# Fitting a helical minibinder to a Ferrimonas cysteine hydrolase

An arginine projects from a surface helix of the target, a cysteine hydrolase from Ferrimonas, offering a positive charge, hydrogen bond donors and a long stem for packing. Nearby lie a hydrophobic loop and another loop bearing more arginines. The starting binder was a two-helix protein of 63 residues.

Target sequence: MQALMIIDMQNDFVDRQGKARVTQAEHTVTAIRQLLQYWRDQHWPIIHVVRSHSADGSDSERFRRHAPVCVEGSWGAQPFPLLEPIDNEKVIIKRRFSAFFETDLNQWLNEDKIDHIVVTGTQLPNCIRGTVADALYRDLRVTVVTDACSANSSVIAEANLFDMESMGAQLAHSNNLVDTESVAKRATSPMVQ

Starting binder: MKEIKKKLKKILDKAFEEFLEIRDDFEDSPDSKNPEIDKIFDEIKKIFLKAMKIYDEIFVNKQ

Modelled complex:
Amino acid sequence: MQALMIIDMQNDFVDRQGKARVTQAEHTVTAIRQLLQYWRDQHWPIIHVVRSHSADGSDSERFRRHAPVCVEGSWGAQPFPLLEPIDNEKVIIKRRFSAFFETDLNQWLNEDKIDHIVVTGTQLPNCIRGTVADALYRDLRVTVVTDACSANSSVIAEANLFDMESMGAQLAHSNNLVDTESVAKRATSPMVQ
Amino acid sequence: MKEIKKKLKKILDKAFEEFLEIRDDFEDSPDSKNPEIDKIFDEIKKIFLKAMKIYDEIFVNKQ
């Protein structure tokens, strides 16, 4: 069973007024919205991965302790508009790059018999890379959605996508995931018409 | 109606994407220091996000 994973699409990372804005993150919103609507229509699992930190920095990474991001209760911690979780969608709260690190994510995936994650969000070189690596260590199938993941530049994005593919992740474009017939064709071979 | 819904979503998404490109060009300009001009882009973004949310409420979240 395949779950859609939306990583760190919060105002601090996505909005241009965010404390840790990722330059390309806003440009992924329409692709993520399309996937989110499709997964909801299919009643497939959806996982929102969010950062939440105390204002005093006590649970932040060493390099962020003096300037925490996604402070609990702040506008910066809120999901970017159009991407808000709804009832029956999973919310994983993390305090480090990987969504698996000190969270219940692995347990939840096993309980729901999820063996494939479809990864969207930000940022390719850190939160996405760490999560993808941990998922691959657990023998999960991983698809990284190229137009629904972002970095601070195309050069950074391309390098990280190349590396994650060489580690065993599959790459896909959002348009090829929102049609059951298109998904089946990609699993066997591309169709040329 | 199905055809109209599809075309409207496509126009909204395309217009939002084009708006973001224009705003990125503005951010690289000297005018980005003018708070009145900067405010125009913030307000237009709010209008797009609101319109897209209304579209979803009417056409996606209803059976």

All structures here were modeled, so every effect on binding is a prediction rather than a measurement. Each variant was made from the baseline, the best design so far, and only advantageous variants were carried forward.

## 1. E17R+L20E+E27K

On the binder's first helix, E17 hydrogen-bonded to target T30, L20 rested against target E26 and H27, and E27 formed salt bridges with target R16 and R21.

The variant was predicted to be severely damaging, and no reliable complex emerged. Plausibly, the new lysine repelled the arginines and the new glutamate repelled target E26, but the effects could not be separated.

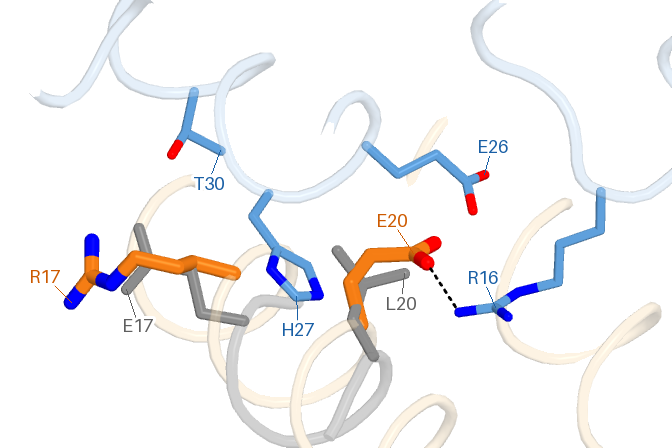
L20E and E17R are shown with target R16, E26, H27 and T30, with old side chains gray, new ones orange and target residues blue. In every panel, a dashed line is a polar contact in that particular model; the text goes by what most predictions agree on, which may be fewer bonds.

## 2. D13S+R23L+D38Q

Binder D13 paired with the helix arginine, target R33, and binder D38 with target R16. Binder R23 paired with target E26 but lay near the like charges of R16 and R21.

These mutations were predicted to be tolerated. S13 hydrogen-bonded to target R33, L23 lay against target R16, and Q38 had no lasting partner. Target R16 also lost binder D42 but gained D24, so gains and losses may have balanced.

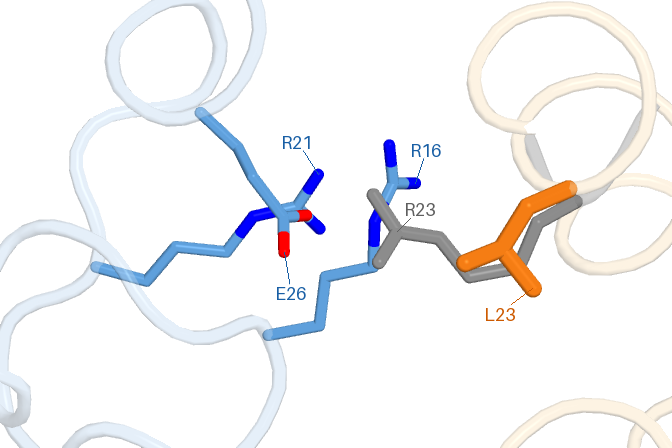
R23L is shown with target R16, R21 and E26.

## 3. D13H

Besides its salt bridge to target R33, binder D13 packed against target T30. Histidine here was predicted to be damaging. It touched both residues and hydrogen-bonded to the arginine. Serine had also given up the salt bridge in a tolerated variant, so the ring's bulk was a likelier cause than lost charge alone.

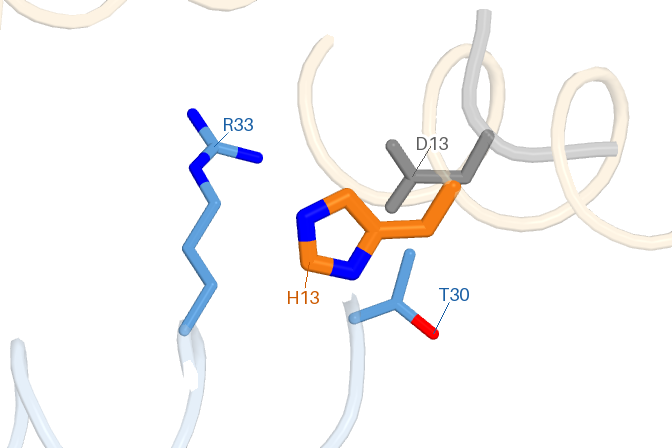
D13H is shown with target T30 and R33.

## 4. Y55D

Y55, on the binder's second helix, only grazed target R33. Aspartate was predicted to be tolerated, leaving the baseline unchanged. It formed a salt bridge with that arginine, but binder D56 lost its hydrogen bond to target Q37, perhaps canceling the benefit.

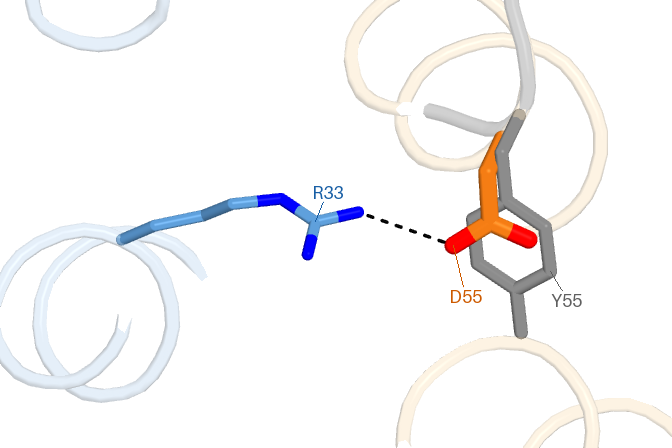
Y55D is shown with target R33.

## 5. E21P+R23H+D56S

Binder E21 brushed target H27, binder R23 paired with target E26, and binder D56 engaged target R33 and Q37.

The combination was predicted to be damaging. H23 hydrogen-bonded to target R16, which lost its salt bridges to binder D38 and D42, and S56 made only a hydrogen bond to target R33. The lost charge pairs could have been responsible, as could a proline disrupting the first helix.

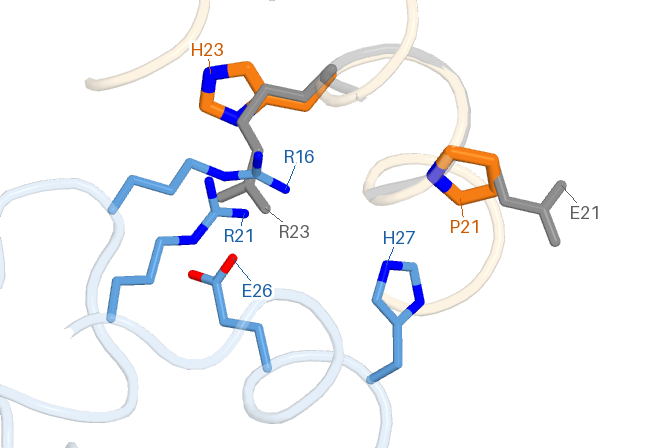
R23H and E21P are shown with target R16, R21, E26 and H27.

## 6. M52Y

M52, on the binder's second helix, nestled against target R33 and L82. Its replacement was predicted to be tolerated. Tyrosine kept the same partners while some surrounding contacts shifted, suggesting that an aromatic ring could supply packing comparable to methionine's.

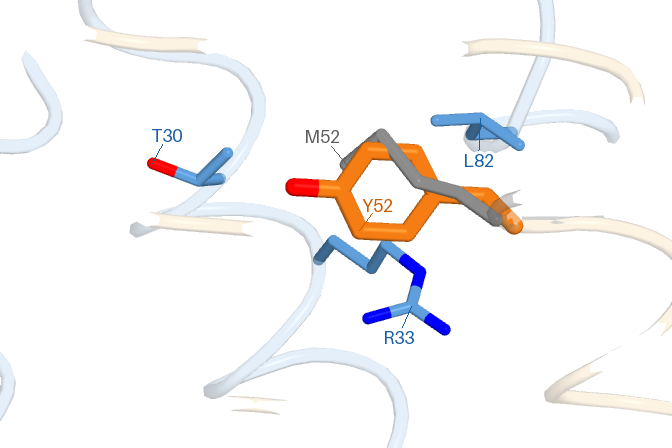
M52Y is shown with target T30, R33 and L82.

## 7. D13S+E17D+K53A

Binder D13 and E17 both met target T30, with D13 also pairing with target R33. Binder K53 formed a salt bridge with target E84.

This variant was predicted to be advantageous and became the baseline. S13 hydrogen-bonded to target R33, D17 preserved the contacts with target T30, and A53 merely skimmed target L82. Binder K9 no longer crowded the like-charged target R33 and instead hydrogen-bonded to Q37. That rearrangement may have helped, although no single mutation could be credited.

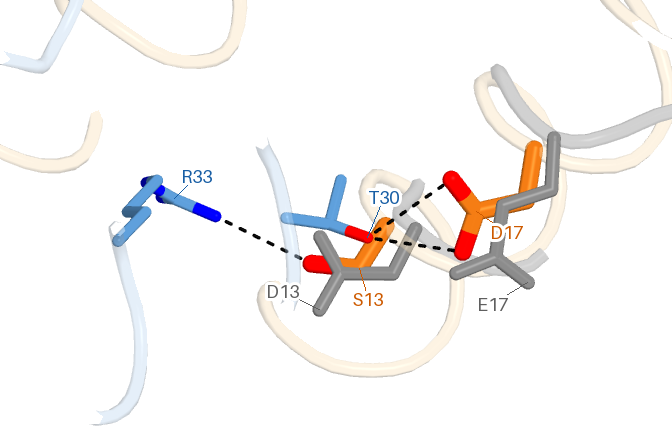
D13S and E17D are shown with target T30 and R33.

## 8. L49N

Binder L49 sat against the target's hydrophobic loop at F80, P81 and L82. Asparagine was predicted to be highly damaging, and the binder could no longer be placed with confidence. A polar amide gives up favorable interactions with water when buried, and this nonpolar patch probably offered little in return.

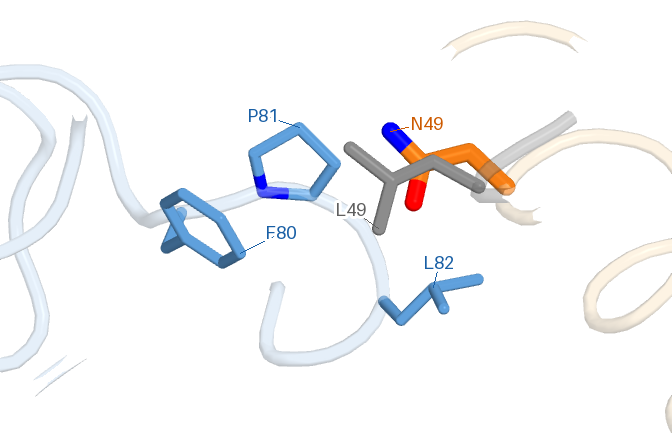
L49N is shown with target F80, P81 and L82.

## 9. K45H

From the binder's second helix, K45 formed salt bridges with target D15 and E26. Histidine was predicted to be advantageous and joined the baseline. It hydrogen-bonded to and packed against target E26, which binder F16 now touched as well. A compact ring may have fitted this spot better than a flexible lysine, outweighing the lost salt bridges.

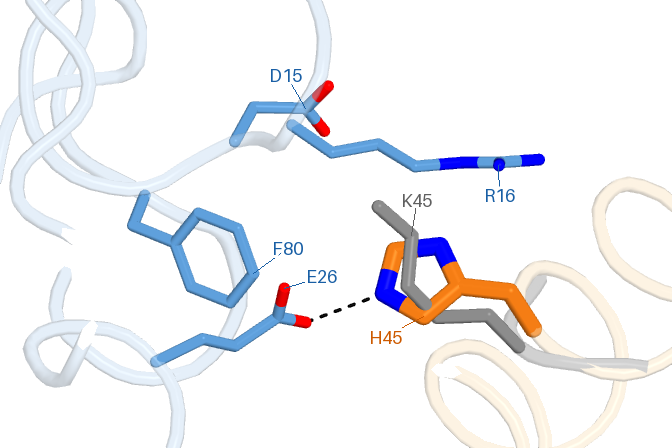
K45H is shown with target D15, R16, E26 and F80.

## 10. E27R+M52V+D56K

Binder E27 paired with target R16 and R21, M52 packed against target R33 and L82, and D56 linked target R33 and Q37.

Together the mutations were predicted to be severely damaging, with no dependable binding geometry. Both charge reversals put positive side chains where acids had met arginines, making repulsion a likely cause. The smaller valine may also have sacrificed packing.

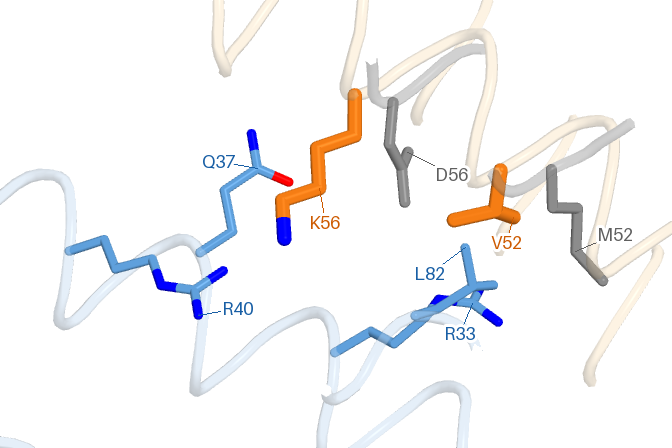
D56K and M52V are shown with target R33, Q37, R40 and L82.

## 11. F16S+R23E+A53W

Binder F16 lay against target E26 and T30, R23 contacted target R16 and E26, and A53 scarcely reached target L82.

This set was predicted to be strongly damaging and gave no trustworthy complex to inspect. Loss of the phenylalanine's packing surface was one possible cause, alongside an acid near target E26 and crowding by tryptophan.

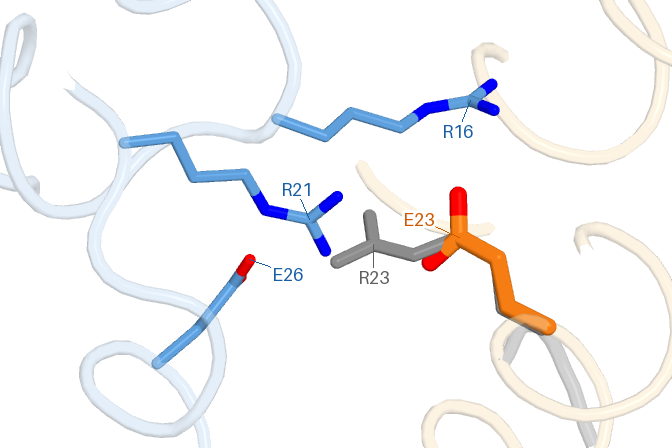
R23E is shown with target R16, R21 and E26, with the variant laid onto the earlier design's pose.

## 12. D56S

Binder D56 formed a salt bridge with target R33 and a hydrogen bond with target Q37. On its own, the mutation was predicted to be severely damaging, leaving the binder's placement uncertain. Serine, shorter and neutral, probably could not replace the carboxylate. Variant 5 had carried it with a smaller penalty, perhaps because binder D13 then still offered target R33 another acid.

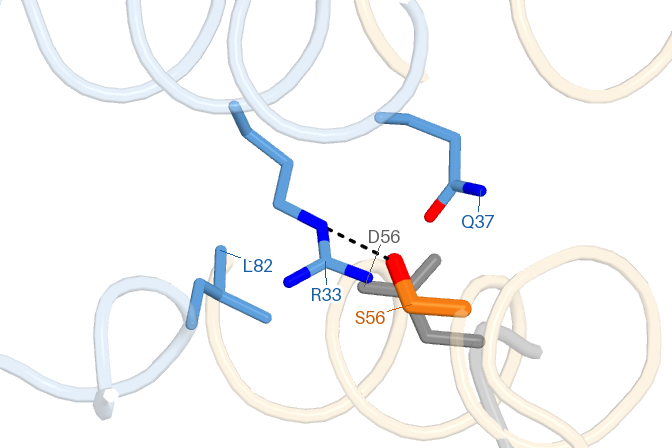
D56S is shown with target R33, Q37 and L82.

## 13. R23Y+D38Q+K62R

Binder R23 and D38 both contacted target R16, whereas K62, in the binder's tail, had no consistent partner.

The variant was predicted to be tolerated and was not retained. Y23 leaned on target R16, while Q38 and R62 made no lasting contact. Binder D42 lost its salt bridge, but D24 paired with target R16 and R21. As in variant 2, one acid apparently stood in for others.

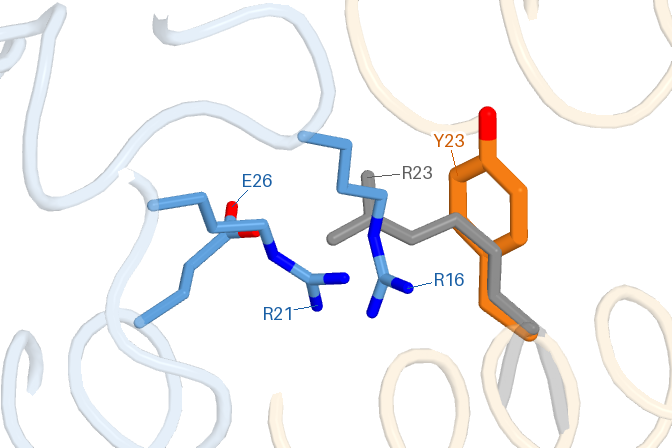
R23Y is shown with target R16, R21 and E26.

## 14. F16K+R23Y+D42Q

Binder F16 packed against target E26 and T30, while binder R23 and D42 engaged target R16.

These mutations were predicted to be highly damaging, and no convincing bound arrangement was found. Variant 13 had tolerated both R23Y and loss of the D42 salt bridge, which cast suspicion on replacing the aromatic ring with lysine. F16 was never mutated alone, however.

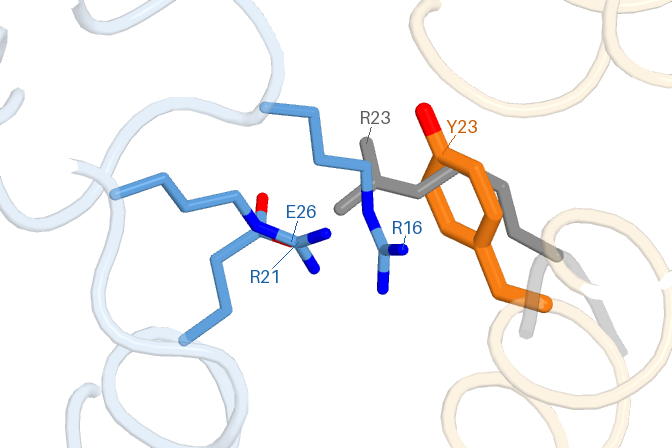
R23Y is shown beside target R16, R21 and E26.

## 15. K9N

K9, on the binder's first helix, hydrogen-bonded to target Q37. Asparagine was predicted to be advantageous and was kept. It hydrogen-bonded to both target R33 and Q37. Binder V60 and N61 gained contacts with target R40, although H45 lost its packing against target E26. A neutral amide can both accept and donate hydrogen bonds, which probably suited the neighboring arginine better than a positive charge did.

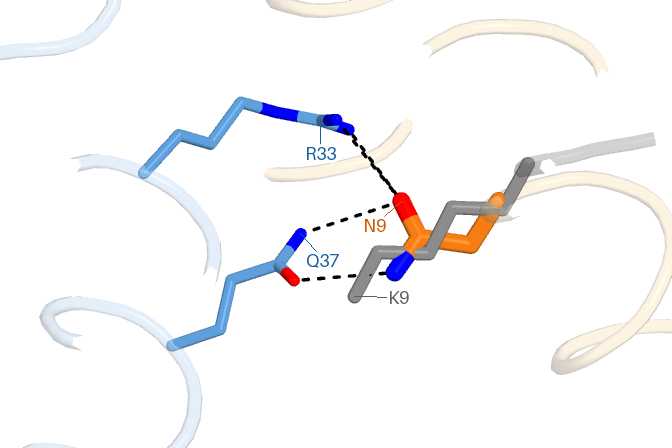
K9N is shown with target R33 and Q37.

## What the target wants from a binder

The best design carried K9N+D13S+E17D+K45H+K53A. It was predicted to be far better than the start, with a confidently modeled interface.

Final binder: MKEIKKKLNKILSKAFDEFLEIRDDFEDSPDSKNPEIDKIFDEIHKIFLKAMAIYDEIFVNKQ

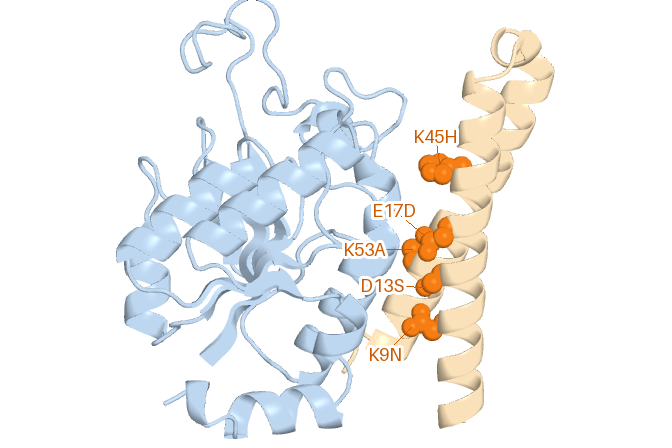
The final complex is shown with the target pale blue, the binder pale orange and side chains that differ from the start as orange spheres.

Around target R33 and Q37, the predictions favored an acid at binder position 56 and small, neutral hydrogen-bonding residues at 9 and, less certainly, 13. They favored leucine at binder position 49 against the hydrophobic loop, methionine or tyrosine at 52, and probably phenylalanine at 16 and leucine at 20 against the target helix. Histidine at 45 suited target E26, and either acid at 17 reached target T30.

Acidic binder residues, probably E27 above all, suited target R16 and R21, while binder positions 23 and 38 were more permissive. The predictions argued against histidine at 13, a polar residue at 49, removal of the acid at 56, and positive charges in place of acids facing the target's arginines.